Nanobody design against a Salinisphaera plasmid stabilization protein

A glutamate on a loop, just past the end of a helix, is the landmark of this site on the plasmid stabilization system protein from Salinisphaera sp. Around it lie hydrophobic side chains, more acidic residues and a second loop. The binder is a nanobody. All structures and outcomes here come from computer modelling and remain untested by experiment.

Target sequence: MQAAKLKPYPWKRLWRTFAAGTVVQIEFLRAARAEAREQAAYYQEIEAGLDECFIDELDRILALLSAYPAIGQRIAEDVRRLDLTGFPHAVVYRLEQGRLLILAISHHRRRPGYWRGRLSN

Starting nanobody: DVQLVESGGGVVQPGGSLRLSCVASGYTSGIVGTGWYRQAPGKEREKVAHIFRNGKIEYADSAKGRFTISRDESKNTVYLQMNSLRPEDTAAYYCRAIQPRRDRIYWGQGTLVTVSS

Predicted structure:
């Protein structure tokens, strides 16, 4: 998939995404941050304001995960997913001691399990 | 698919008002944004207003203060209230809806607004 790159979408516009004051710490892998930024940039180019709609839905999902870490469907050992409403994405995360590690903001068209290489340790 | 049908256009004198309606039918699940564009003769189609599922509203500068977009979810309808109309508002007005889960953008067939004395 080769297309002219959109202007980089700054991570700080995603910053209102849930972080401070939570019981469970949410952390994004670098690749998952990149996916969120790429999708926000794409939606901004389709219609100004759609990017903020995407961000608001992602933030809602992260708030749910902070409150109910096990709410996502288990899809592998210690890995769960929770779909966004209205957008073809899921938050794929690993439930760890004291934190949620966001492995991917996975578009439904991506090959299932493509994020597994992000688990190396 | 989704079908969008606009209505409410017509001929009005400068200073007048019109209310446009855009009714969505068919598989409307997953529409996250609906709005209005317009195209005057010999000009490019331009954004007028857009309302998103999260409640956010965007207006073009030319519409601010005169036009109001609103939504009635029970009727799958988005409205554009146009006040203080001017001759330069004369255009075909088109409804646009965005359905990201199906990777689809829909347009209506348009409703004509003519502002003349």
């Amino acid at each position: 998939m080769q297309a002219a790159k959109l202007k980089p979408y700054p991570w700080k516009r995603l910053w209102r995404t849930f972080a401070a004051g939570t019981v469970v710490q949410i952390e994004f892998l670098r690749a998952a941050r990149a996916e969120a930024r790429e999708q926000a940039a794409y939606y901004q180019e389709i219609e100004a304001g759609l990017d903020e709609c995407f961000i608001d839905e992602l933030d809602r999902i992260l708030a749910l995960l902070s409150a109910y870490p096990a709410i996502g469907q288990r899809i592998a050992e210690d890995v769960r997913r929770l779909d966004l409403t209205g957008f073809p994405h899921a938050v794929v995360y690993r439930l760890e001691q004291g934190r949620l590690l966001i492995l991917a903001i996975s578009h439904h068209r991506r090959r299932p399990g493509y994020w597994r290489g992000r688990l190396s340790n | 698919d989704v079908q969008l049908v606009e209505s409410g256009g017509g001929v009005v004198q400068p200073g007048g008002s019109l209310r446009l309606s855009c009714v969505a039918s068919g598989y409307t699940s997953g529409i996250v944004g609906t709005g209005w564009y317009r195209q005057a003769p010999g000009k490019e189609r331009e954004k007028v207003a857009h309302i998103f599922r999260n409640g956010k509203i965007e207006y073009a500068d030319s519409a601010k203060g005169r036009f109001t977009i609103s939504r009635d979810e029970s009727k799958n309808t988005v409205y554009l209230q146009m006040n203080s109309l001017r001759p330069e508002d004369t255009a075909a007005y088109y409804c646009r809806a965005i359905q990201p889960r199906r990777d689809r953008i829909y347009w209506g067939q348009g409703t004509l607004v003519t502002v003349s004395s």

Numbering is sequential along each chain, rather than by an antibody scheme. That glutamate is target E47, met at the start by binder Y37, K47, H50, F52, R96 and I98. Each candidate is built from, and compared with, the best design so far, called the incumbent. Replacements are always in the binder.

1. Q: Binder G30, in CDR1, grazes target G86. What does G30Y do? A: Predicted binding is essentially unchanged, and the incumbent stays. The tyrosine rests against G86, while binder R101 gains a backbone hydrogen bond to G86 and loses target P88. These changes may offset one another.

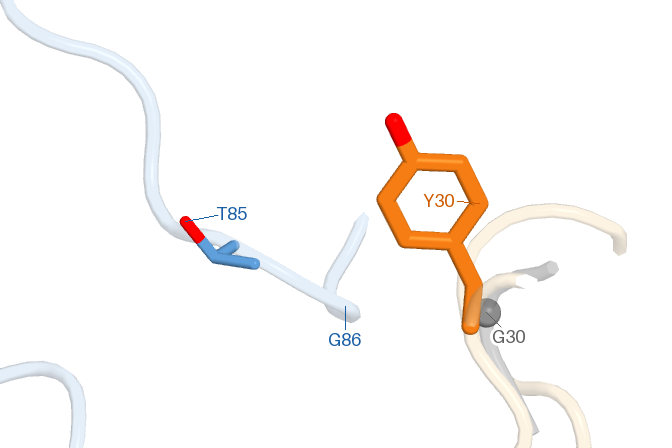
G30Y beside target T85 and G86, with the old side chain gray, the new one orange and target residues blue. The close-ups each come from a single predicted structure, whose polar contacts are dashed; the text goes by what most predictions agree on, which may be fewer bonds.

2. Q: In CDR3, binder R96 forms a salt bridge with target E47 and a hydrogen bond to the I46 backbone, while binder R101 lies along target G86, F87 and P88. How does R96K/R101M fare? A: It is predicted to improve binding and becomes the incumbent. Both new residues keep the old contacts. Methionine may suit that largely nonpolar patch better than a charged arginine, but neither replacement can be credited separately.

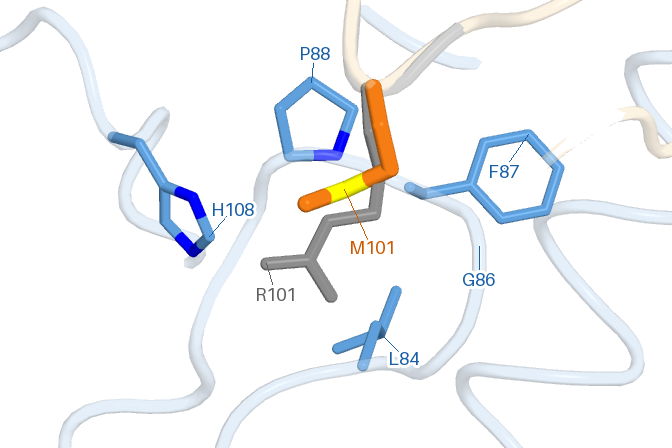
R101M near target G86, F87 and P88.

3. Q: Binder K96 now engages target E47 and the I46 backbone, and binder I105, also in CDR3, touches I46. What follows from K96H/I105G? A: The pair is predicted to impair binding and is dropped. Neither new residue holds a steady target contact, and binder I98 loses I46, though binder H50 gains a hydrogen bond to E47. Histidine is shorter than lysine and mostly uncharged, and glycine has no side chain, so either could be responsible.

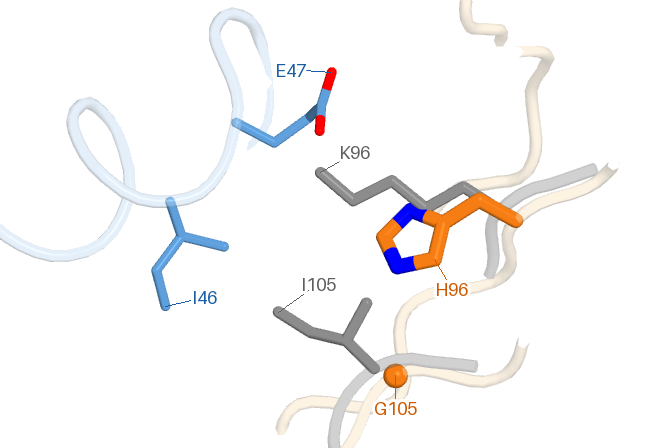
K96H/I105G with target I46 and E47.

4. Q: Binder E58, in CDR2, sits close to another negative charge, target E52. What happens with E58K? A: Binding is predicted to improve, and this candidate takes over. K58 forms a salt bridge with E52, so the likely gain is from turning repulsion into attraction.

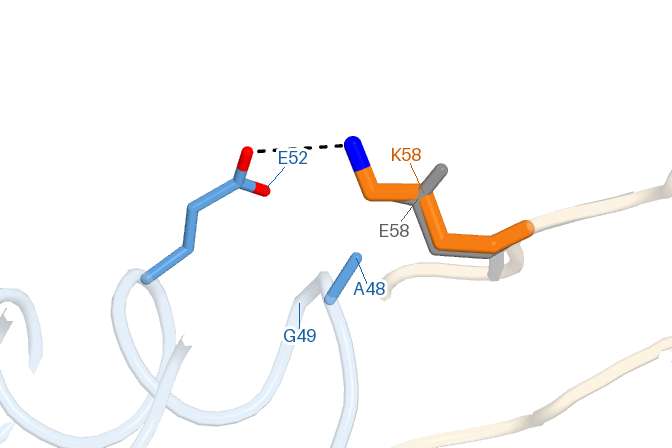
E58K near target A48, G49 and E52.

5. Q: Binder F52, in CDR2, covers target E47 through L50, and binder P100, in CDR3, nestles against target Y43 and F87. What about F52D/P100G? A: It is predicted to impair binding greatly and is discarded. D52 touches target C53 but brings its charge near target D56, and G100 only brushes target G86 through P88. Binder K47 also loses its salt bridge to target E47. Lost nonpolar surface and new repulsion probably both contribute.

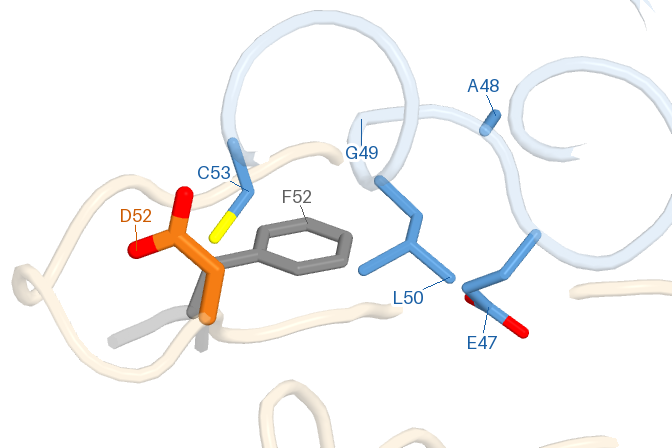
F52D with target E47 through L50 and C53.

6. Q: With binder F52 still covering target E47 through L50, what does F52N do alone? A: This is predicted to impair binding severely, so the incumbent stands. N52 touches target C53 and hydrogen-bonds to the G49 backbone, but binder K56 loses its salt bridge to target E52. In this setting, a small amide apparently cannot replace the ring's broad coverage.

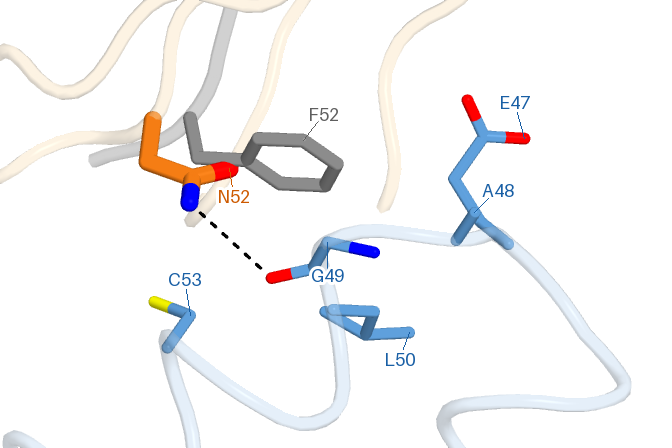
F52N with target E47 through L50 and C53.

7. Q: Binder G33, in CDR1, has no steady target contact, F52 covers target E47 through L50, and I105 touches target I46. How does G33Y/F52N/I105L compare? A: The trio is predicted to improve binding, and all three are carried forward. Y33 hydrogen-bonds to target E47 and lies against E47, G49 and C53. N52 touches C53, and L105 just skims I46. Since F52N does badly alone, its companions make the difference, most plausibly because Y33 takes over the missing ring's job.

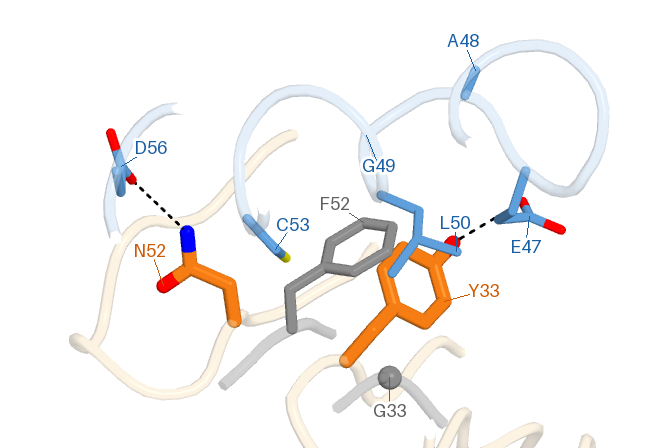
G33Y and F52N near target E47, G49, C53 and D56.

8. Q: Binder H50, in CDR2, grazes target A48 and G49; binder I98, in CDR3, meets target E47 and L50; and P100 meets target Y43 and F87. What comes of H50S/I98Y/P100M? A: The candidate is predicted to impair binding sharply and is set aside. S50 has no steady target contact, Y98 touches I46 and L50, and M100 keeps proline's partners. Binder V32 loses target G86. Two bulkier CDR3 residues may disturb the fit, though no single culprit can be identified.

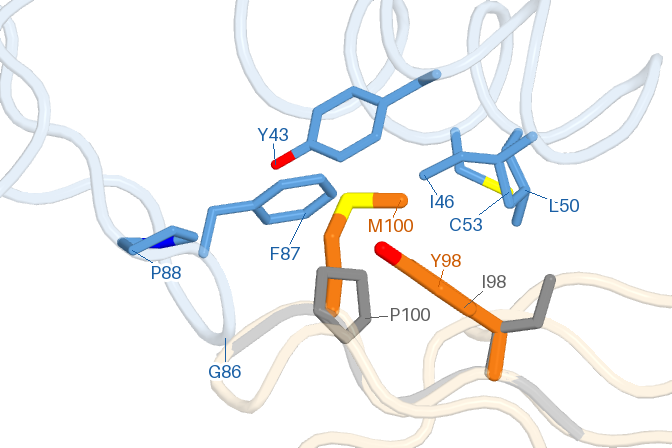
I98Y and P100M near target Y43, I46, L50 and F87.

9. Q: Binder P100 leans on the rings of target Y43 and F87. What is the effect of P100G alone? A: Binding is predicted to be impaired, and proline stays. G100 makes a backbone hydrogen bond with target G86 but leaves both rings, and binder K47 and R53 lose salt bridges. Proline probably supplies both nonpolar contact and loop stiffness.

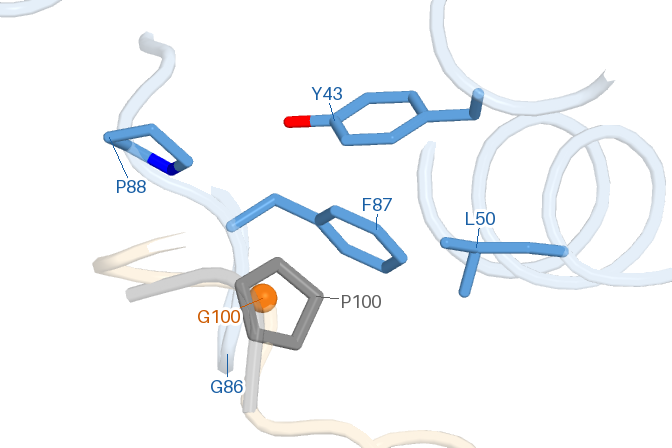
P100G near target Y43, G86 and F87.

10. Q: Binder Y33 engages target E47, G49 and C53. Binder R53, in CDR2, pairs with target E57 and binds the T85 backbone, and L105 skims target I46. What does Y33D/R53Y/L105F bring? A: It is predicted to impair binding heavily and is not kept. D33 and F105 make no steady target contact. Y53 retains the T85 hydrogen bond and touches target C53 and F87, but cannot form a salt bridge. Losing the ring at 33 and making the binder more negative against an acidic site are plausible causes.

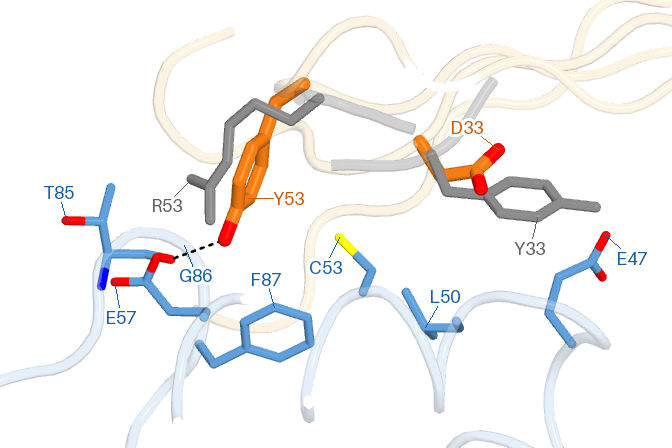
Y33D and R53Y near target E47, C53, E57 and T85.

11. Q: Binder V32, in CDR1, fits against target C53, G86 and F87. How does V32N perform? A: This single replacement is predicted to impair binding greatly, so valine remains. N32 still touches G86 and F87 and adds a hydrogen bond to the G86 backbone, but loses C53. One new bond probably cannot repay the cost of placing a polar amide in nonpolar surroundings.

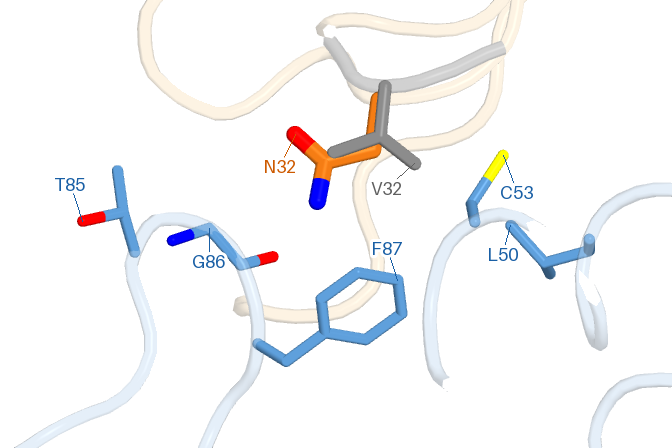
V32N near target C53, G86 and F87.

12. Q: Binder P100 still adjoins target Y43 and F87. What happens with P100Y? A: It is predicted to impair binding severely, and the incumbent holds. The model cannot place this candidate reliably, so there are no contacts to interpret. Tyrosine may be too large here, or the loop may need proline's constraint.

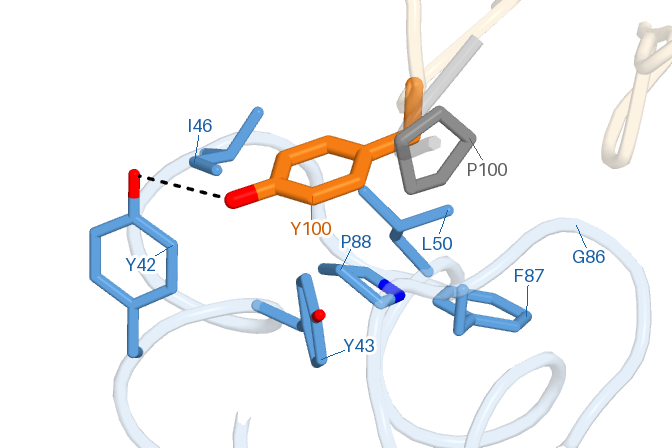
P100Y near target Y42, Y43, L50 and F87.

13. Q: Binder Y33 spans target E47, G49 and C53, and binder N52 touches C53. What results from Y33A/N52F? A: The exchange is predicted to impair binding and is dropped. F52 covers target E47, G49, L50 and C53, while A33 hardly reaches L50 and binder V32 loses target G86. A ring seems to serve better from position 33, perhaps helped by tyrosine's hydrogen bond to E47.

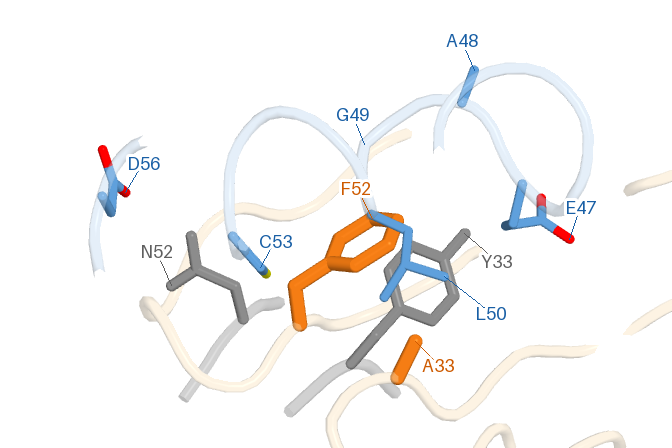
Y33A/N52F with target E47 through L50 and C53.

14. Q: What does P100V do where binder proline meets target Y43 and F87? A: Valine is predicted to impair binding and is not adopted. It keeps both rings and adds target L50, yet binder V32 loses target C53 and binder K47 loses its salt bridge. Together with the other replacements here, this suggests that proline's backbone shape matters beyond its contacts.

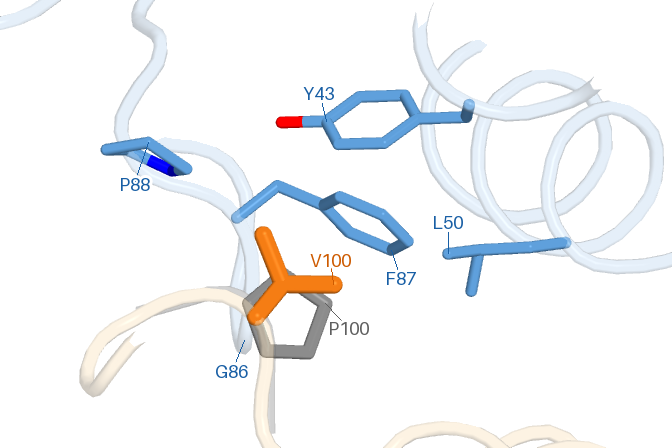
P100V near target Y43, L50 and F87.

15. Q: Binder V32 meets target C53, G86 and F87, Y33 hydrogen-bonds to target E47, and D103, in CDR3, grazes target Y42. How does V32L/Y33F/D103W fare? A: It is predicted to impair binding greatly and is discarded. No trustworthy binding arrangement emerges, so contacts cannot explain the result. Added bulk at 32 or 103 and the missing hydroxyl at 33 are all possibilities.

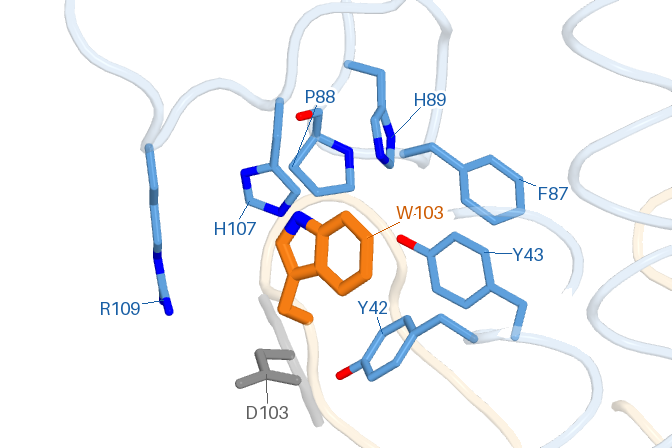
D103W, laid onto the earlier design's pose, near target Y42, Y43 and R109.

16. Q: Binder I98 rests against target E47 and L50. What follows from I98N? A: Binding is predicted to be impaired, and isoleucine stays. N98 keeps only L50, and binder R53 loses its packing against target T85. The polar amide is probably a poorer neighbor for leucine than a branched hydrocarbon.

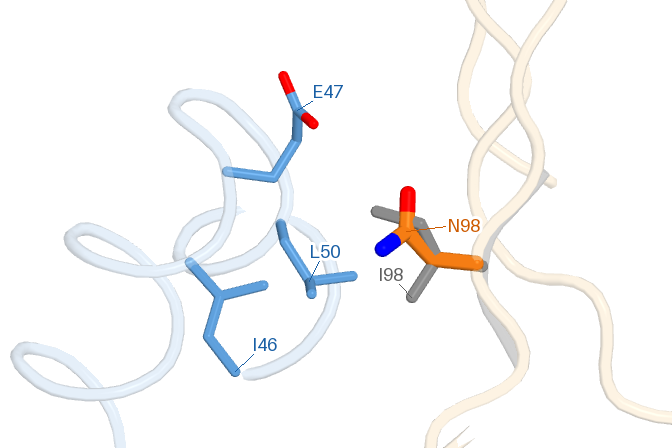
I98N with target I46, E47 and L50.

The best design overall is candidate 7, carrying G33Y/F52N/E58K/R96K/R101M/I105L. It is predicted to bind far better than the start, and its interface is modelled with confidence.

Final nanobody: DVQLVESGGGVVQPGGSLRLSCVASGYTSGIVYTGWYRQAPGKEREKVAHINRNGKIKYADSAKGRFTISRDESKNTVYLQMNSLRPEDTAAYYCKAIQPMRDRLYWGQGTLVTVSS

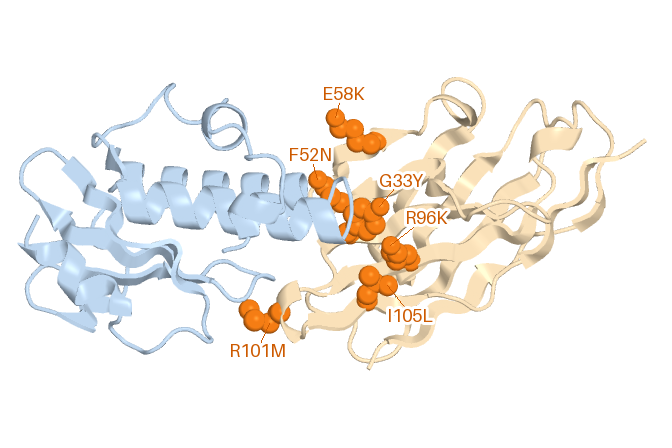
The final complex, target pale blue and binder pale orange, with side chains that differ from the start as orange spheres.

The predictions favor surrounding target E47 with hydrogen bond donors and positive charges: binder Y33, Y37, K47 and K96. They also favor an aromatic ring over target E47 and G49, with tyrosine at binder 33 alongside N52 doing better than phenylalanine at 52. Target E52, D56 and E57 suit basic partners such as binder K56 and R53. Lysine is also preferred to glutamate at binder 58, although its salt bridge is not among the final modelled contacts.

On the nonpolar side, the predictions favor compact binder residues: V32 against target C53 and F87, I98 against L50, and proline at 100 against Y43 and F87, with M101 lying along target G86 through P88. They argue against acids facing the target's acids, polar amides at binder 32 or 98, replacing P100, and leaving both 33 and 52 without a ring.